Designing a nanobody against an MmcQ/YjbR family protein

The target is an MmcQ/YjbR family DNA-binding protein from Acidobacteriota.

Target sequence: MSLDRTRDFLLSLPRVEETLQWDNLVYWVLDKAVGGKMFAMMEPEPGGPHVAGFAVPADQFEPLLEIEGVRPAPYLARAQWVVVERWDVFTAAEWQHHLRAAHSRVEAKLPPRIQRLMELKQREYRVLVREKRAAAKSAGKK

Starting nanobody, numbered sequentially: QVQLVESGGGLVQPGRSLRLSCAASGYDDDDIGMAWYRQAPGKQRELVASIILGFFPKYADSVKGRFTISRDNGKNTVYLQMNSLKPEDTAVYYCNVDGTDYWGQGTQVTVSS

Here is the predicted structure of the unmutated complex.
């Protein structure tokens, strides 16, 4: 099954954060507290209408929708995401290509100030995330 | 800050329908999940339905096939269409955004003869 392999690949990408939100695995370029944005999502529970979804570069949106088992994301809050119905729609190499492209597209759209956080050492990044999460909690109570 | 206003509750007979609405204000991040929870007297608050970024929604087993969560395009409004209501659906219904600690007053749904 490709679920675990796909998860390992996503976590290998630069500055990827994984969250669990209502039983969905959600993948971010950078932590939300420092201005991160979602680029992919997986359904860990089998039997649903899709297994994963990801952001699509603008020039690939229409070509991807021509593939059997690839659909536009329903109830669209963000343009140009697709959902994929089954793991066998793509080979492993194709999955990795599309997920890396999703990550790159979302990274490229981040404000430059936020993009520079990709350059931090891992320890510095973790300290910053912890500090920003703490500050966000305090500000949210004001 | 973030404010959540639930509406659309009421007293209805079994088998009838209600549509709940939740308006979120002070919230402008389109990378959010939205959900409905419910709490019956003497019970813990439970997740009823959730939706993230327009992905297919998820439902509690007790409401699958009867309830539909949806989100309005371009607005921070989530809906819960509740069909074939049963007495066990009686509860205060709350919406939630992105798993935050903010909760509104909720909207009462009572299903009774």
């Amino acid at each position: 099954m490709s679920l675990d392999r796909t998860r390992d690949f996503l976590l290998s990408l630069p500055r990827v954060e994984e969250t669990l939100q209502w039983d969905n695995l959600v993948y971010w370029v950078l932590d939300k507290a420092v201005g991160g944005k979602m680029f992919a999502m997986m359904e860990p529970e089998p039997g649903g209408p899709h297994v994963a979804g990801f952001a699509v570069p603008a020039d690939q949106f229409e070509p991807l929708l021509e593939i059997e088992g690839v659909r536009p994301a329903p109830y669209l809050a963000r343009a140009q995401w697709v959902v994929v119905e089954r793991w066998d729609v793509f080979t492993a190499a194709e999955w990795q290509h599309h997920l890396r492209a999703a990550h790159s597209r979302v990274e490229a759209k981040l404000p430059p100030r936020i993009q520079r956080l990709m350059e931090l050492k891992q320890r510095e990044y973790r300290v910053l995330v912890r500090e920003k999460r703490a500050a966000a909690k305090s500000a949210g109570k004001k | 800050q973030v404010q959540l206003v639930e509406s659309g509750g009421g007293l209805v007979q079994p088998g009838r329908s209600l549509r709940l609405s939740c308006a979120a204000s002070g919230y402008d991040d389109d990378d959010i999940g939205m959900a409905w929870y419910r709490q019956a007297p003497g019970k813990q608050r439970e997740l009823v339905a959730s939706i993230i970024l327009g992905f297919f929604p998820k439902y509690a087993d007790s409401v699958k096939g009867r309830f539909t969560i949806s989100r309005d395009n371009g607005k921070n409004t989530v809906y819960l269409q509740m069909n074939s209501l049963k007495p066990e659906d009686t509860a205060v219904y709350y919406c939630n955004v992105d798993g935050t600690d903010y909760w509104g007053q909720g909207t009462q749904v009572t299903v009774s003869s």

All structures and binding effects described here are computed predictions, not measurements.

1. The binder's aspartate 29 goes to tyrosine, phenylalanine 56 to isoleucine and lysine 58 to arginine. Asp29 forms salt bridges with target Lys32 and Lys37, Phe56 rests against Pro49 and His50, and Lys58 touches Asp23 and pairs with Glu43. Predicted binding is greatly weakened relative to the start. No reliable pose emerges, so the cause is unclear.

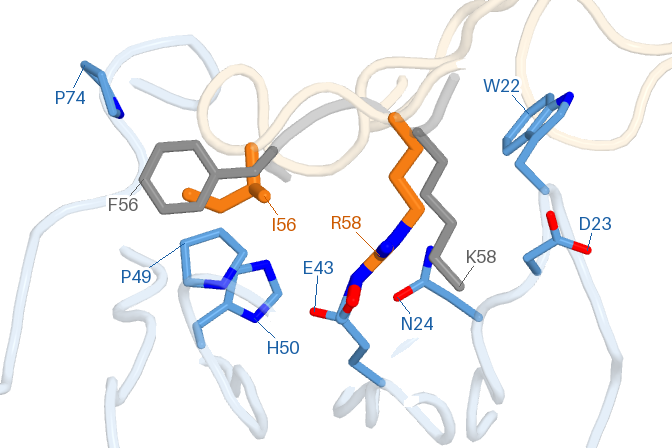
Phenylalanine 56 to isoleucine and lysine 58 to arginine, with old side chains gray, new ones orange, and target residues, including Asp23, Glu43 and His50, blue. In every panel, a dashed line is a polar contact in that particular model; the description keeps to bonds found in a majority of the models.

2. Leucine 53 goes to isoleucine and aspartate 98 to glutamate. Leu53 lies against target Met38 and Trp81, while Asp98 hydrogen-bonds to Gln21 and pairs with Lys32. Carrying these edits, the binder forms a weaker predicted interaction than the start. Its placement is uncertain. Both edits preserve chemical character, so branching or reach may matter.

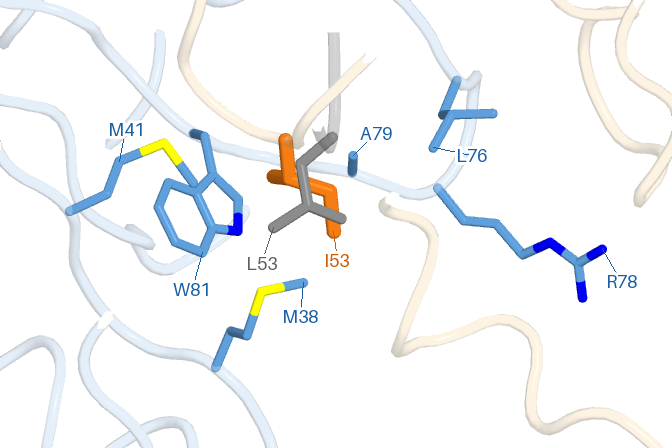
Leucine 53 to isoleucine, with target Met38, Met41 and Trp81.

3. Glycine 54, which grazes target Pro74 and Tyr75, goes to tyrosine, and aspartate 98, the partner of Gln21 and Lys32, again goes to glutamate. The variant is expected to lose much affinity. There is no trustworthy pose, but replacing glycine could crowd or stiffen the CDR2 loop.

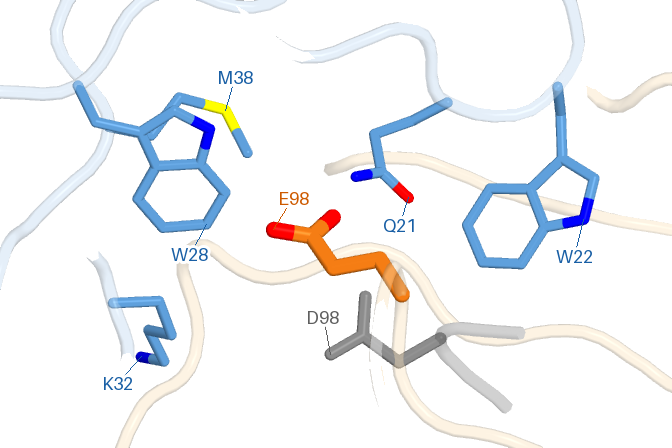
Aspartate 98 to glutamate, with target Gln21, Trp22 and Lys32.

4. Methionine 34, at the edge of target Trp22, goes to tyrosine, and lysine 58, which meets Asp23 and Glu43, goes to histidine. Bearing these substitutions, the binder is predicted to bind less strongly. The model cannot place it confidently. Histidine, shorter and mostly neutral, is probably a poorer partner for Glu43.

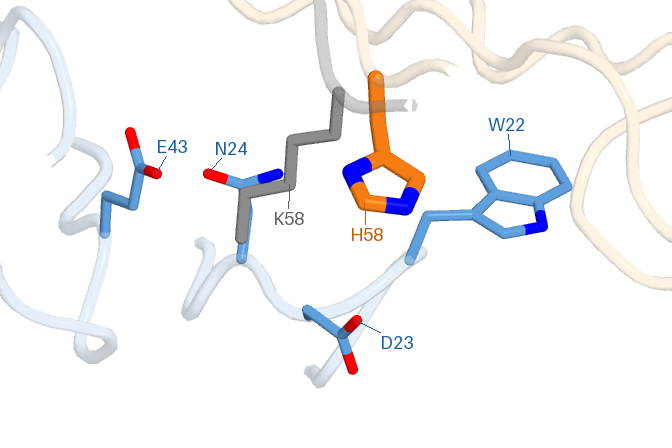
Lysine 58 to histidine, with target Asp23 and Glu43.

5. Isoleucine 32 goes to phenylalanine and glycine 99 to glutamine. The old residues only brush target Lys32 and Trp22, respectively. Predicted binding improves, and this becomes the best design so far. Gln99 lies against Trp22 and hydrogen-bonds to its backbone, which plausibly outweighs the lost bond between binder Asp98 and target Gln21. Phe32 only skims target Lys32 and Met38, and its share is unknown.

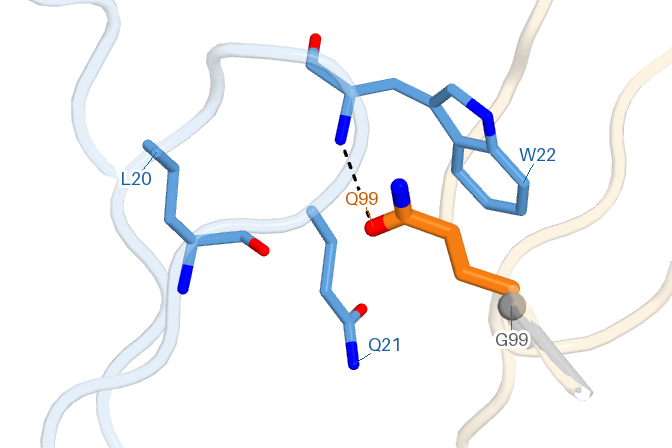
Glycine 99 to glutamine, with target Gln21 and Trp22.

6. Aspartate 30 goes to tryptophan, isoleucine 52 to methionine and aspartate 98 to phenylalanine. Asp30 has no lasting contact, Ile52 touches target Gln21, Asn24, Met38 and Met41, and Asp98 pairs with Lys32. The modelled interaction is much stronger than that of the best design so far, and all three edits are kept. Phe98 settles against target Gln21, Trp22, Trp28 and Met38, and Met52 against Trp22, Met38 and Met41, while Trp30 finds no steady partner. Binder Phe32 now engages Met38, Leu76 and Trp81. Covering this largely nonpolar surface seems worth more than the salt bridge, though no edit is tested alone.

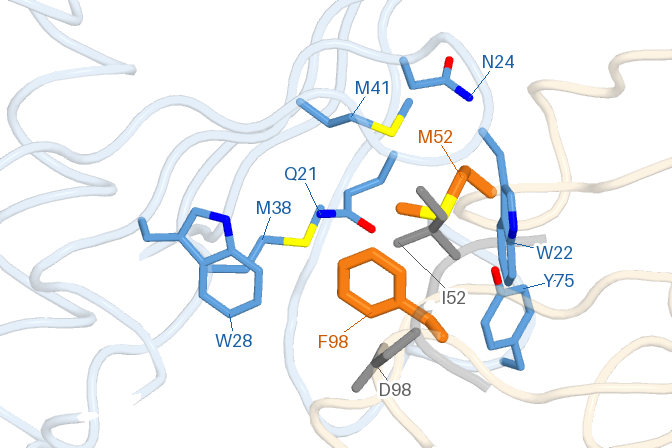
Isoleucine 52 to methionine and aspartate 98 to phenylalanine, with target Trp22, Trp28, Met38 and Met41.

7. Glycine 33, just touching target Trp22, goes to serine, and leucine 53, nestled against Met41, Gly53, Trp81 and Val83, goes to proline. The variant is predicted to lose considerable affinity against the trial 6 design. The pose shifts: Ser33 meets Trp22 and hydrogen-bonds to Gln21, but Pro53 reaches only Leu76, and binder Phe32 loses its patch. A new hydrogen bond apparently cannot repay so much lost packing.

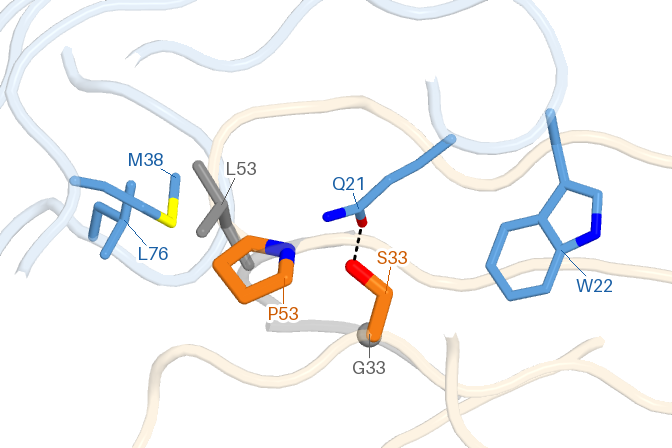
Leucine 53 to proline and glycine 33 to serine, the old binder overlaid on the new pose, with target Gln21, Trp22 and Leu76.

8. Phenylalanine 55 goes to asparagine and asparagine 96 to aspartate. Phe55 contacts target His50, Arg71, Pro74 and Val83, with a backbone hydrogen bond to His50, while Asn96 grazes Trp22. With these substitutions, the binder is expected to bind less strongly. Asn55 touches Pro49 and bonds to His50 but leaves the ring's other partners. Asp96 contacts Trp22 and pairs with the target's terminal Lys142, probably too little compensation for the missing ring.

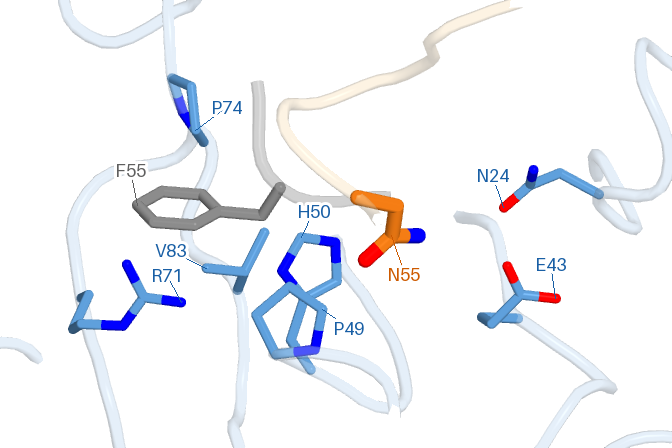
Phenylalanine 55 to asparagine, with target His50, Arg71, Pro74 and Val83.

9. Phenylalanine 32 goes to leucine, methionine 52 to isoleucine and glutamine 99 to lysine. Phe32 covers target Met38, Leu76 and Trp81, and Met52 covers Trp22, Met38 and Met41. Gln99 by now hydrogen-bonds to target Gln21 and Lys32 and leans on Trp28. Predicted binding is sharply weakened. Leu32 retains only Met38, and Ile52 trades Met38 for Asn24. Lys99 loses the hydrogen bonds and sits near target Lys37, where repulsion is likely.

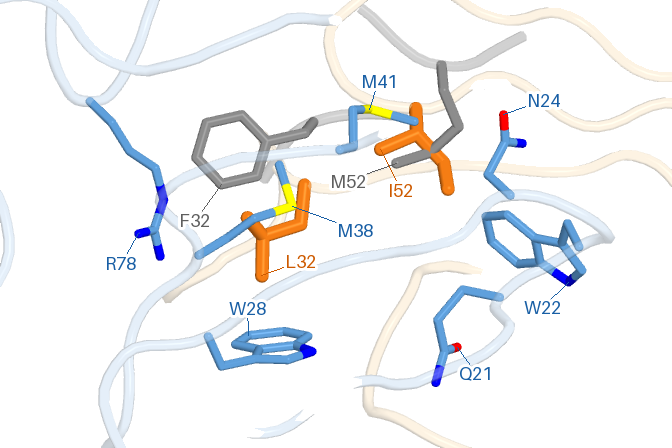
Methionine 52 to isoleucine and phenylalanine 32 to leucine, with target Trp22, Met38 and Met41.

10. Phenylalanine 32, on target Met38, Leu76 and Trp81, goes to methionine, and methionine 52, on Trp22, Met38 and Met41, again goes to isoleucine. The computed interaction is far weaker than that of the best design so far. Met32 keeps only Met38, Ile52 loses it, and binder Phe55 loses its bond to His50. The loss therefore needs no lysine at 99, although positions 32 and 52 cannot be separated.

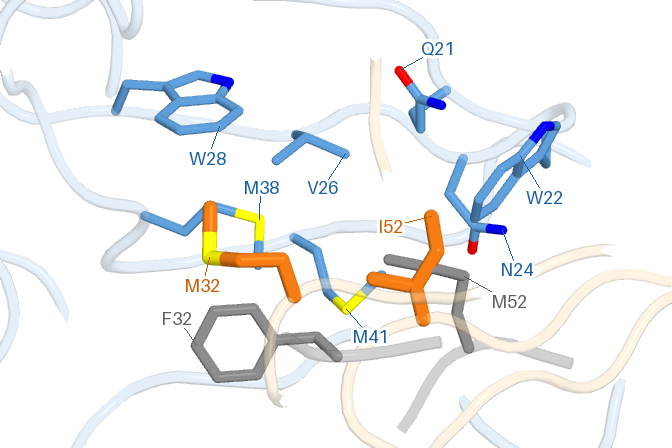
Methionine 52 to isoleucine and phenylalanine 32 to methionine, with target Trp22, Asn24 and Met38.

11. Phenylalanine 56 goes to valine, valine 97 to tyrosine and glutamine 99 to methionine. Phe56 sits among target Met41, Glu43, His50, Val51, Ala52 and Val83, Val97 skims Trp22, and Gln99 bonds to Gln21 and Lys32. The variant is expected to lose affinity. In a shifted pose, Val56 merely brushes Glu43 and Pro49, probably too small to fill the site. Tyr97 stays peripheral, and Met99 keeps Trp28 and a backbone bond to Lys32 but loses Gln21.

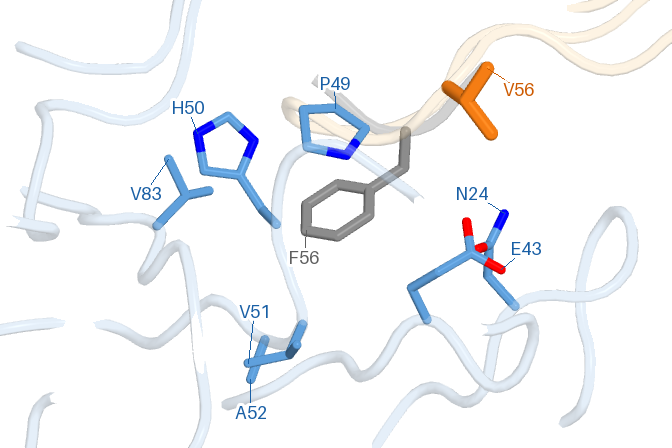
Phenylalanine 56 to valine, with target Glu43, His50, Val51 and Val83.

12. Aspartate 31 and phenylalanine 32 both go to tryptophan, and methionine 34 goes to phenylalanine. Asp31 grazes target Tyr75 and Leu76, Phe32 covers Met38, Leu76 and Trp81, and Met34 grazes Trp22. Bearing these substitutions, the binder is predicted to bind far less strongly. Trp31 gains Arg78, Trp32 keeps the same partners, and Phe34 remains marginal. These contacts do not explain the drop, though binder Phe55 loses Arg71 and its His50 bond, suggesting that bulk in CDR1 disturbs CDR2.

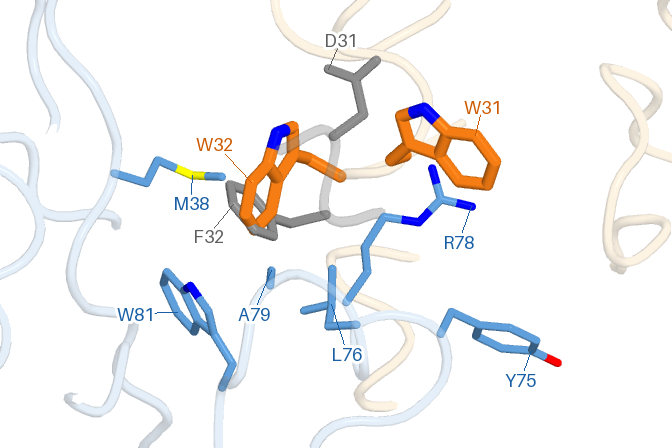
Phenylalanine 32 and aspartate 31 to tryptophan, with target Met38, Leu76, Arg78 and Trp81.

13. Methionine 34, beside target Trp22, goes to arginine, and phenylalanine 55, against His50, Arg71, Pro74 and Val83, goes to tyrosine. Predicted binding improves relative to the trial 6 design, and both edits carry forward. Tyr55 preserves the ring's contacts and backbone bond, and Arg34 hardly touches the target. Binder Leu53 gains Ala73, while Met52 loses Met38. Such small changes leave the gain unexplained.

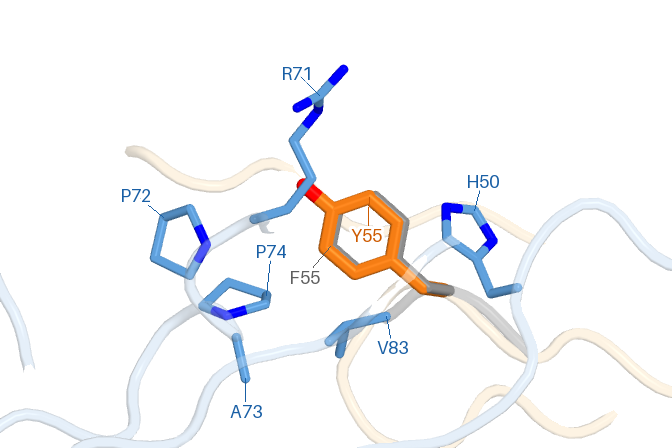
Phenylalanine 55 to tyrosine, with target His50, Arg71, Pro74 and Val83.

14. Aspartate 29, now held to target Arg78 by a salt bridge and a hydrogen bond, goes to glycine. Phenylalanine 56, in its site around target Met41, His50 and Val83, goes to leucine. The modelled interaction is much weaker than that of the best design so far. No dependable pose results, and losing either the charge or the flat ring could be responsible.

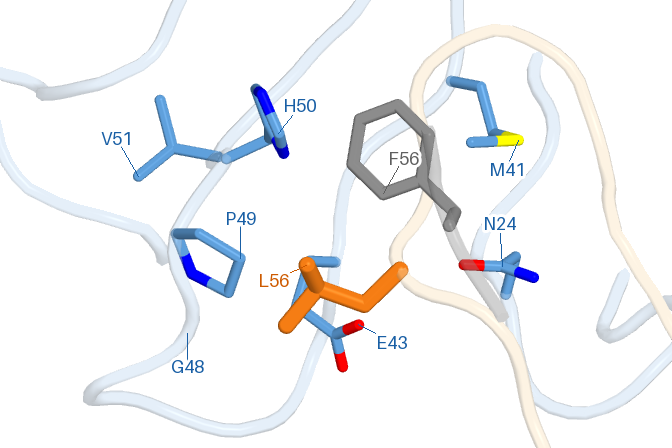
Phenylalanine 56 to leucine, overlaid on the earlier pose, with target Met41, Glu43 and His50.

15. Phenylalanine 32, on target Met38, Leu76 and Trp81, goes to isoleucine, and phenylalanine 56, around Met41, His50 and Val83, goes to tyrosine. The variant is predicted to lose much affinity. Its pose is unresolved. Isoleucine may cover too little of the patch, or the site around 56 may have no room for a hydroxyl.

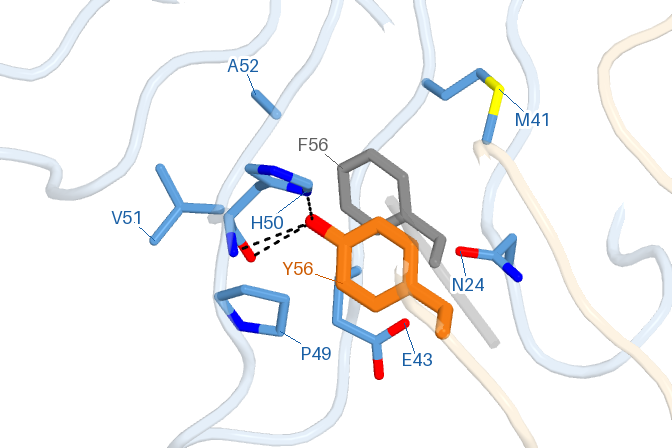
Phenylalanine 56 to tyrosine, with target Met41, Glu43, His50 and Val51.

The best design overall comes from trial 13, with a confidently modelled interface and far stronger predicted binding than the start. It carries Trp30, Phe32, Arg34, Met52, Tyr55, Phe98 and Gln99.

Final sequence: QVQLVESGGGLVQPGRSLRLSCAASGYDDWDFGRAWYRQAPGKQRELVASIMLGYFPKYADSVKGRFTISRDNGKNTVYLQMNSLKPEDTAVYYCNVFQTDYWGQGTQVTVSS

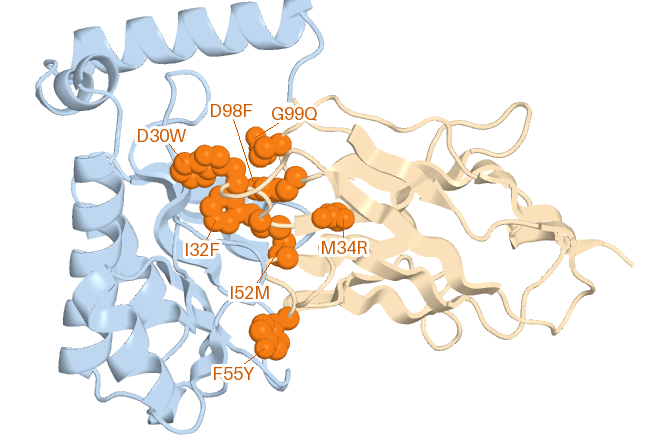
The whole final complex, with the target pale blue, the binder pale orange and changed side chains as orange spheres.

The predictions favor a binder that covers this target's nonpolar face with well-fitted side chains. They favor phenylalanine at 98 against target Trp22, Trp28 and Met38, at 32 against Met38, Leu76 and Trp81, and at 56 around Met41, His50 and Val83. Position 55 suits an aromatic ring beside target Arg71 and Pro74, while Met52 and Leu53 supply aliphatic packing around target Met41.

Polar contacts complete the interface: binder Asp29 with target Arg78, Lys58 with Glu43, Gln99 with Gln21, and Tyr37 with Trp22. The framework backbone at 74 to 76 also bonds to target Tyr75.

The predictions disfavor replacing Phe32 or Phe56, even with another aromatic, as well as proline at 53, asparagine at 55, lysine at 99 and crowding CDR1 with large rings. Since every trial combines edits, these preferences at single positions remain inferences.